Q: What are the two sequences?

A: The target is a thioesterase domain-containing protein from Pseudomonadota, possibly just one domain of it: MKPIFSIPVRVYYEDTDAAGVVYYANYLKFMERARTEWLRQLGFEQDELVRRSGVLFAVRSITADFIKPARFNDLLQATVAVQRVGGASLTFAQTIERDGAALCQGEVKIACLAAGDFTPRAVPRDILERVEAHRLT

The starting binder is a nanobody, numbered sequentially along its chain: EVQLVESGGGLVQPGGSLRLSCAASGGTFIILLMGWFRQAPGKEREFVAAIFTLSGSTAYADSVKGRFTISADNSKNTAYLQMNSLKPEDTAVYYCAKVSLGGLVDWGQGTLVTVSS

In silico complex, binder last:
């Protein structure tokens, strides 16, 4: 089985409510961080994409199941798996895990936008080629 | 519908600083991306900076990198552009734009920044 890309995430006090439980919106923050690092390991940094390719990625839609709470000082894994490659979008399956158990599972669709006006734009070919090559390995 | 109001523009001498604000109101949409753009007279609008509001990640045009800093206060749905070491070529109308969940893009009306002796 191929390893799924993931990053470690330590839950800090600032991520939690008064009871030490992670706010639901912060799972989306962890997922976004993981996607940013996933793109970086493919050779594409978000700020350089604006400069070199004139595009950036923004969330178009997200669905999420909140299964069990994460708490202050948990060490989580935020995963990224490409589910679908569209012409102007990428769809990910993402999970926030603790010790191999899912705490939150989501499907996230990102859109490629022109940096100059934030309108939809085709995903650059070099990105598509890297995504497809990585996906097949 | 999100409404955007820019503020903080004005006249400043070269080497000076200004801080622009872009406040969003009028909606319950989750704002995922906020950006600043500028348009100098006779030129096309160009990208300046963007911030991904959930992660705090930023991107900058090469012409402003190291001098301008974008930030966001998510509790106020406000983006800021701190502009330092201003040059005459930074003179433009500065616009903010926001992308909400669902892909809706909203633009502000602009605020003029003039950098001259």
């Amino acid at each position: 089985m191929k390893p799924i890309f993931s990053i470690p995430v330590r839950v800090y006090y600032e991520d939690t409510d008064a009871a030490g439980v992670v706010y639901y919106a912060n799972y989306l923050k962890f997922m976004e961080r993981a996607r940013t690092e996933w793109l970086r390991q493919l050779g594409f940094e978000q700020d350089e994409l604006v400069r070199r390719s004139g595009v950036l990625f923004a969330v178009r839609s997200i669905t999420a199941d909140f299964i069990k709470p994460a708490r202050f000082n948990d060490l989580l894994q935020a995963t990224v798996a490409v589910q679908r490659v569209g012409g102007a979008s990428l769809t990910f399956a993402q999970t926030i895990e603790r010790d191999g158990a899912a705490l939150c599972q989501g499907e996230v669709k990102i859109a490629c936008l022109a940096a100059g006006d934030f309108t939809p734009r085709a995903v650059p070919r070099d990105i598509l080629e890297r995504v497809e090559a990585h996906r097949l390995t | 519908e999100v409404q955007l109001v820019e503020s903080g523009g004005g006249l400043v001498q070269p080497g000076g600083s200004l801080r622009l604000s872009c406040a969003a109101s009028g909606g319950t949409f989750i704002i995922l991306l906020m950006g600043w753009f500028r348009q100098a007279p006779g030129k096309e609008r160009e990208f300046v900076a963007a911030i991904f509001t959930l992660s705090g990640s930023t991107a900058y045009a090469d012409s402003v990198k190291g001098r301008f800093t974008i930030s966001a206060d998510n509790s106020k749905n406000t983006a800021y552009l701190q502009m330092n070491s201003l040059k005459p070529e930074d003179t433009a109308v500065y616009y903010c734009a926001k992308v909400s969940l669902g892909g809706l893009v909203d633009w502000g009306q602009g605020t003029l920044v003039t950098v001259s002796s």

Every structure and binding change here comes from a computer prediction, and none is measured.

Q: Where does the nanobody sit?

A: Its CDR2 lies against target helices bearing L28, E32 and Q46. CDR1 and CDR3 meet the target's strands, around L56 to I62 and L113. Framework and CDR3 side chains surround F118 on a target loop, while binder D62 and K65 form salt bridges with target R51 and D47.

Q: After L33M in CDR1, with S55L and T58I in CDR2, is the binder predicted to bind more or less avidly?

A: Less avidly, it seems. In the starting design, binder L33 rests against target L56 and F118, S55 hydrogen-bonds to target E32, and T58 only grazes target D47. Leucine at 55 has no hydroxyl for that bonding, but the variant has no reliable placement, and this design cannot separate the three edits.

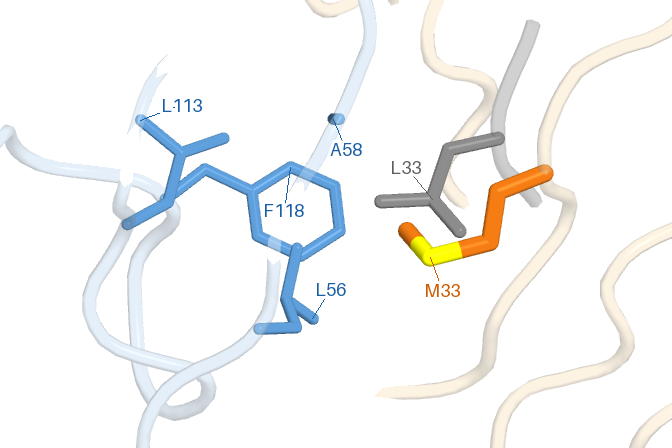
L33M is shown with target L56, A58, L113 and F118, with the old side chain gray, the new one orange and the target's residues blue. The close-ups each come from a single predicted structure, whose polar contacts are dashed; the text follows the consensus of the predictions, so the two can differ.

Q: Is S55N tolerated without loss of affinity?

A: No, affinity is predicted to fall. Binder S55 bonds to target E32 through both its backbone and its side chain. Asparagine is also polar, but its longer amide may not fit that close arrangement. Its own contacts are unknown, since the complex is uncertain.

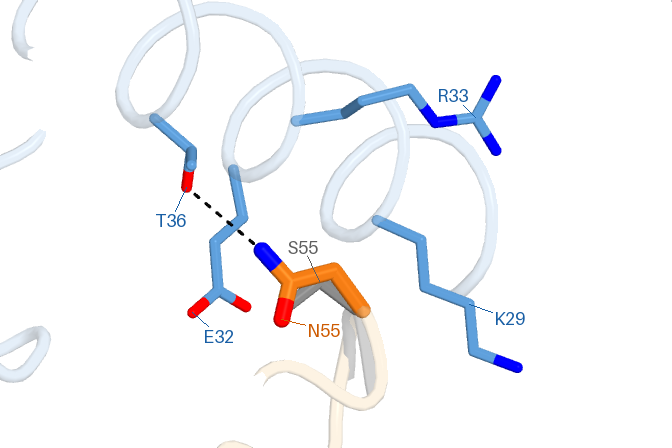
S55N is shown with target K29, E32, R33 and T36.

Q: What's L33M alone likely to do to binding?

A: Likely diminish it, with no dependable pose. Methionine is hydrophobic like leucine, but longer and unbranched, so shape may matter beside target L56 and F118.

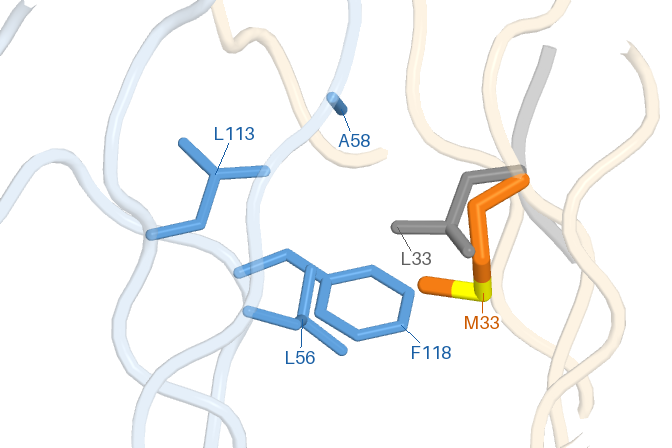
L33M, with the variant laid onto the earlier design's pose, is shown with target L56, A58, L113 and F118.

Q: Does the L33P variant enhance binding?

A: No, it reduces predicted binding, and the binder again finds no clear position. Proline lacks leucine's reach toward target L56 and F118, and its ring may distort the end of CDR1.

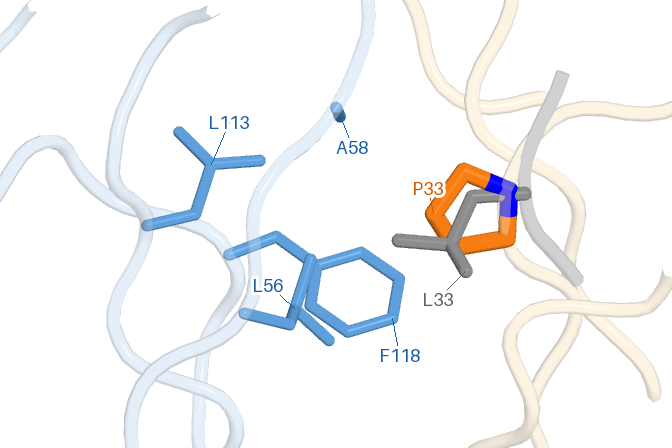
L33P is shown with target L56, A58, L113 and F118.

Q: Does S55T, together with G103L in CDR3, make this a weaker binder?

A: Not weaker; stronger, in the prediction. Binder T55 keeps both hydrogen bonds to target E32 and also touches target R33. Where G103 merely brushes target R60, leucine lies across A58, R60, A111 and L113, a largely nonpolar patch of strand. Either edit could supply the gain, and both carry forward in the new running best.

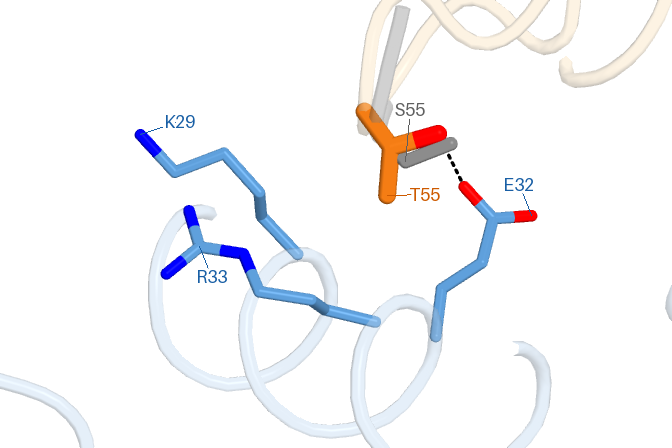
S55T is shown with target K29, E32 and R33.

Q: How does the variant with F52I in CDR2 and L103N fare against the running best?

A: It fares far worse in the model, with no trustworthy pose. The edits remove an aromatic ring from beside target Q46 and put a polar amide where leucine covers target A58, A111 and L113. Both are plausible costs.

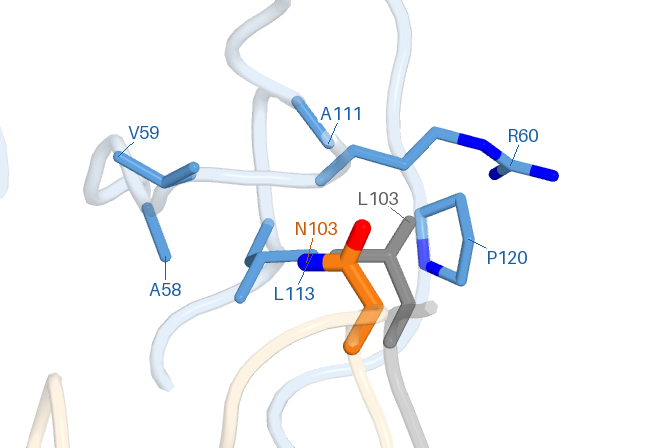
L103N is shown with target A58, R60, A111 and L113.

Q: After L32S, F52L and V99F, one in each CDR, is binding more or less avid?

A: Much less avid, the prediction suggests. In the running best, binder L32 touches target V59, F52 touches Q46, and V99 sits against L113 and F118. Serine gives up nonpolar surface, leucine gives up the ring, and phenylalanine may crowd its neighbours. No convincing complex emerges to tell these apart.

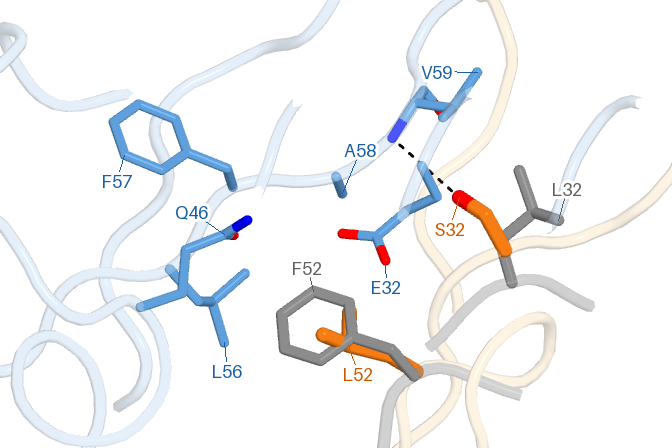
F52L and L32S are shown with target E32, Q46, L56 and V59.

Q: Are L54Y and T55R, both in CDR2, tolerated without loss of affinity?

A: No, much predicted affinity is lost, and the docking is unresolved. Binder L54 and T55 fit against the target helix carrying L28, K29, E32 and R33. Arginine might seem a natural partner for E32, but it is long, and target K29 and R33 share its charge. Tyrosine's bulk could equally be responsible.

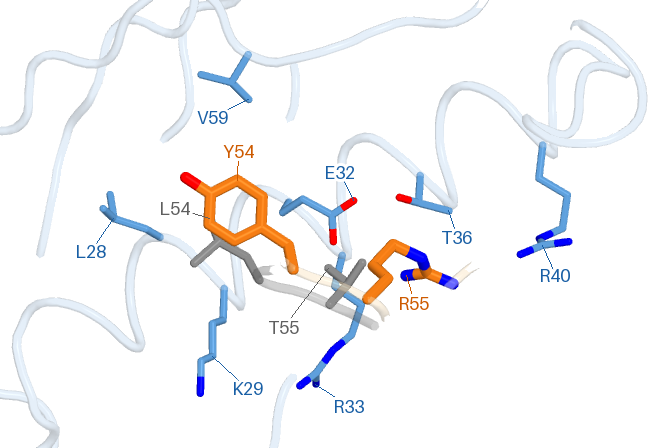
T55R and L54Y are shown with target L28, K29, E32 and R33.

Q: What are G35N in CDR1, with A97I and L101M in CDR3, likely to do to binding?

A: Likely diminish it greatly. Binder G35 skims target F118, A97 presses against it, and L101 contacts target V59. Enlarging two small residues may leave too little room for the F118 ring, though without a credible pose, and with L101M alongside, that is only an inference.

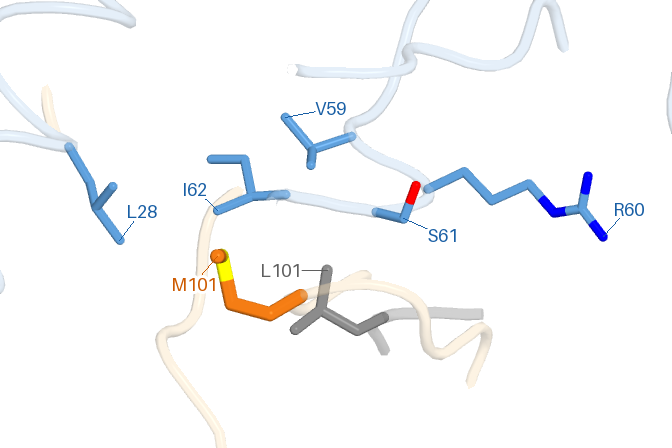
L101M is shown with target V59, R60, S61 and I62.

Q: Does G102S in CDR3 enhance binding?

A: No, predicted binding is about unaltered. Binder G102 makes a backbone-to-backbone hydrogen bond with target R60, whereas serine has no lasting contact. Other contacts rearrange, perhaps in compensation: binder F47 shifts from target A115 to F118, and F52 from target Q46 to L56. The running best keeps glycine.

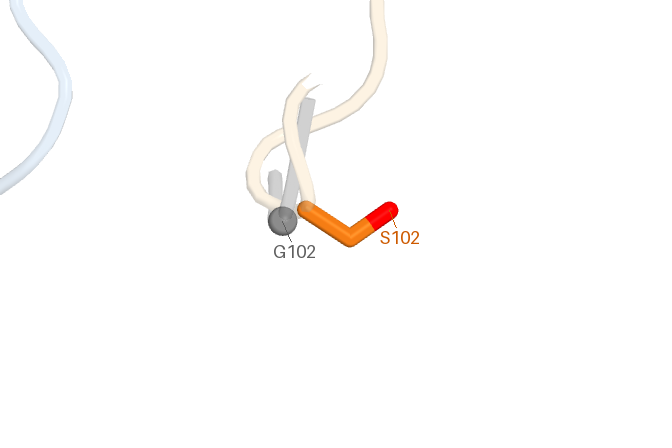
G102S is shown with the old binder laid onto the new pose, and no target residue is close enough to be drawn.

Q: Does L33I make this a weaker binder?

A: Not weaker; it is predicted to be stronger. Isoleucine contacts target A58 in place of L56 and F118. Binder F52 now reaches target L56 and L101 reaches target I62, although T55 loses its backbone bond to target E32. Given the methionine and proline results, a compact side chain branching near the backbone may seat best on this strand. I33 joins the running best.

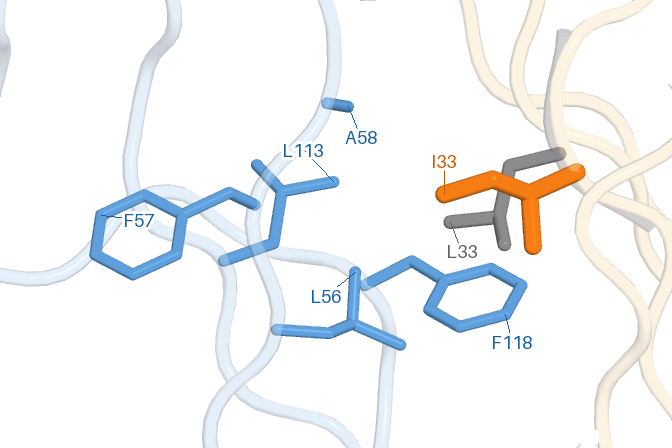
L33I is shown with target L56, A58 and F118.

Q: How does F52S fare compared with the running best?

A: Far worse, by prediction. Serine gains a hydrogen bond to target E32 but gives up the ring's packing against target Q46 and L56. A new salt bridge from binder K65 to target D47 does not rescue it. Filling this space between helix and strand appears to matter more than adding polar contacts.

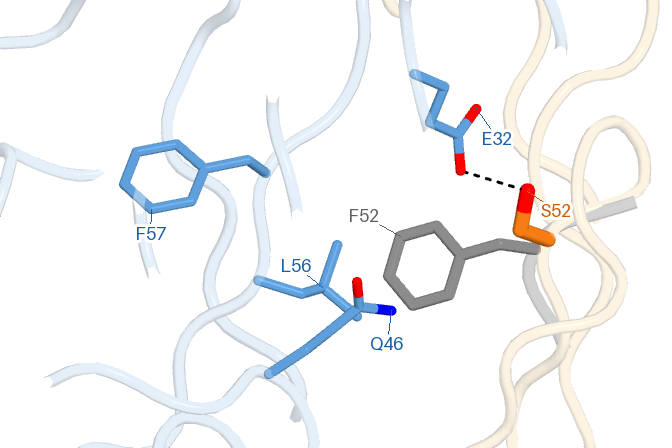
F52S is shown with target E32, Q46, L56 and F57.

Q: After T55S, does the binder bind more or less avidly?

A: Less avidly, according to the model. Serine keeps the side-chain bond to target E32 and even restores the backbone bond, so the contacts do not explain the drop. Threonine's methyl may improve the fit or steady the loop.

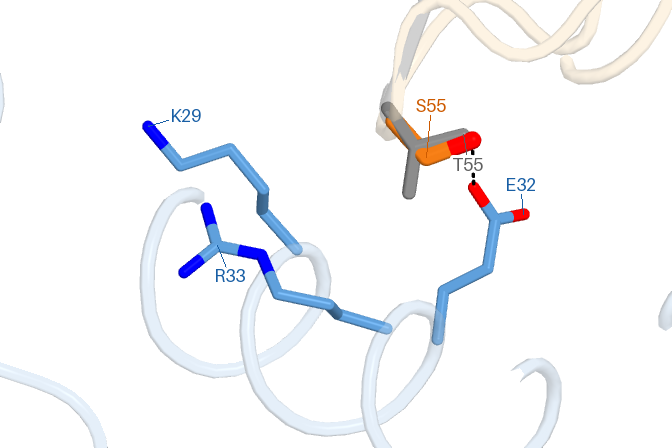
T55S is shown with target K29, E32 and R33.

Q: Are I33V, F52Y and G102H tolerated without loss of affinity?

A: No, expected affinity drops. Tyrosine packs against target E32, Q46 and F57 and hydrogen-bonds to the F57 backbone. Valine, however, hardly reaches target A58, and histidine keeps only the R60 bond of the two that G102 now makes with the backbone of target V59 and R60. Binder L101 also loses target I62, and L103 trades target A58 for L113. A looser hold on the strand may be the cost, but no single edit can be blamed.

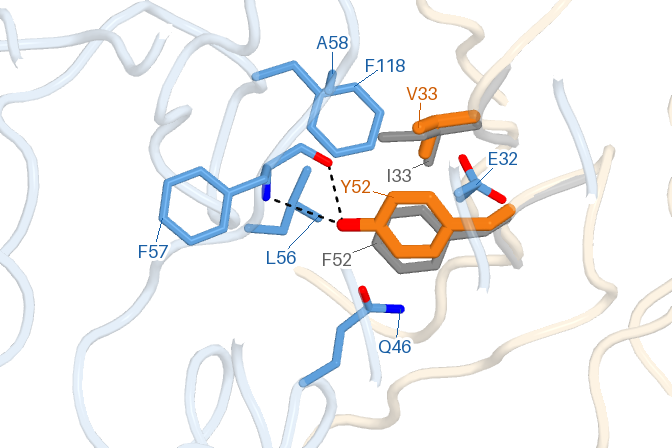
F52Y and I33V are shown with target E32, Q46, F57 and A58.

Q: What's I30L in CDR1, with T55S and L103G, likely to do to binding?

A: Likely diminish it sharply. Binder position 30 goes from no stable contact to a faint one with target L28, and serine still bonds to target E32. Glycine at 103 abandons the packing on target A58, R60 and A111. Since T55S alone costs less, that uncovered patch is a reasonable suspect for the rest.

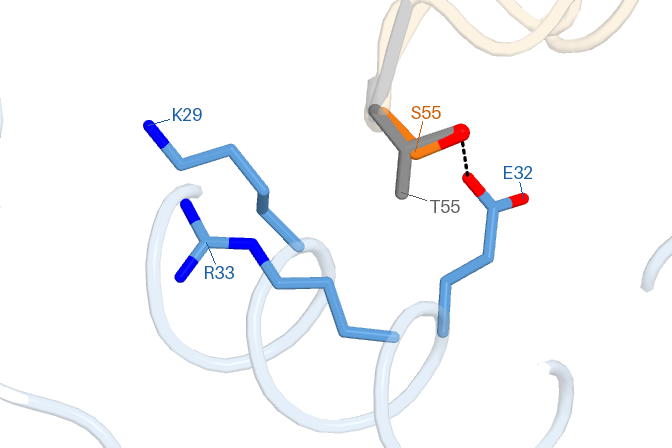
T55S is shown with target K29, E32 and R33.

Q: Does the variant with I30M, F52W and L103M enhance binding?

A: Yes, it enhances predicted binding. Binder M30 reaches target L28, which isoleucine does not. W52 keeps target Q46 and L56, adds E32, and hydrogen-bonds to the F57 backbone, presumably through its ring NH. M103 covers target A58, R60 and A111 and extends to L113, while T55 recovers its backbone bond to target E32. The credit cannot be divided, and all three edits enter the running best.

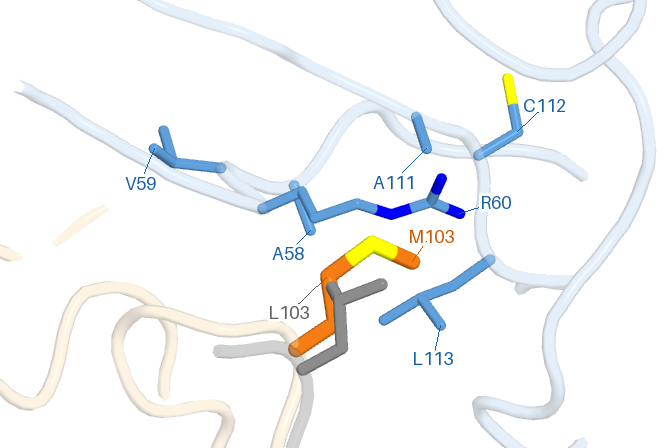
L103M is shown with target A58, R60, A111 and L113.

Q: Does L32I make this a weaker binder?

A: Yes, a weaker one in the prediction. Binder L32 packs against target V59, whereas isoleucine meets A58, which binder I33 and M103 already contact. The swap that helps at 33 hurts next door, perhaps because it leaves V59 less well covered.

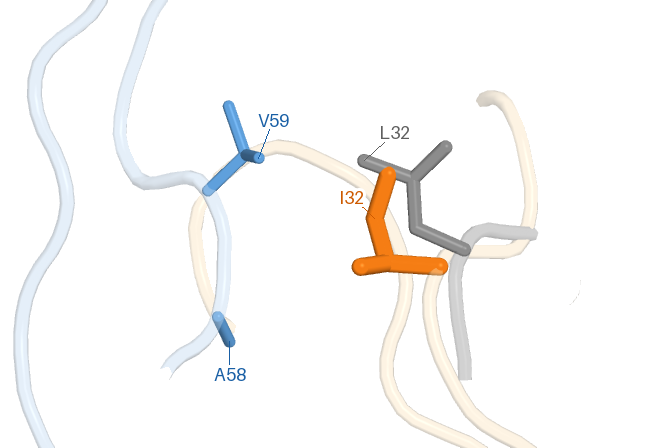
L32I is shown with target A58 and V59.

Q: Which design is best overall?

A: The one carrying I30M, L33I, F52W, S55T and G103M. It is predicted to bind far better than the start, with a confidently modelled interface.

Its sequence is: EVQLVESGGGLVQPGGSLRLSCAASGGTFMILIMGWFRQAPGKEREFVAAIWTLTGSTAYADSVKGRFTISADNSKNTAYLQMNSLKPEDTAVYYCAKVSLGMLVDWGQGTLVTVSS

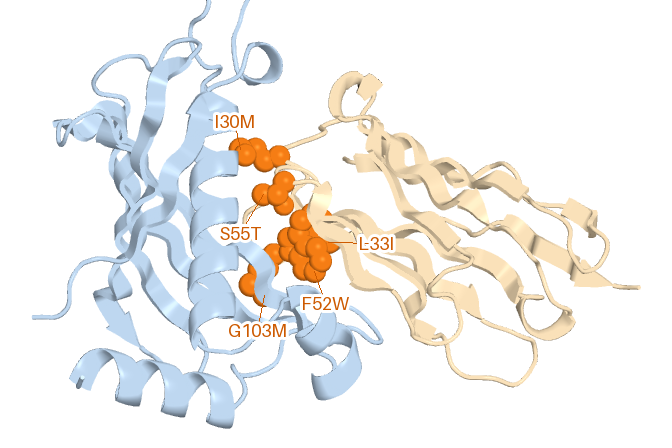
The whole final complex is shown with the target pale blue, the binder pale orange and the side chains that differ from the start as orange spheres.

Q: What does this target want from a binder?

A: The predictions favor shape-matched hydrophobic cover of its strands: leucine at binder 32 against target V59, isoleucine at 33 against A58, and methionine or leucine at 103 over the A58, A111 and L113 patch. Glycine at 102 pairs with the strand backbone, though serine does about as well.

Toward the helices, they favor a large aromatic at binder 52, with tryptophan in the best design, and threonine at 55, offering target E32 a hydroxyl on a short side chain. Methionine at 30 reaches target L28, but its benefit is not isolated. The best design also retains F37, A97, V99 and V105 around target F118, and the salt bridge from binder D62 to target R51.

Single edits argue against methionine or proline at 33, isoleucine at 32, serine at 52, and asparagine or serine at 55. With less certainty, because the edits come in groups, the predictions also disfavor aliphatic residues at 52, bulky ones at 55, glycine or asparagine at 103, and added bulk around target F118.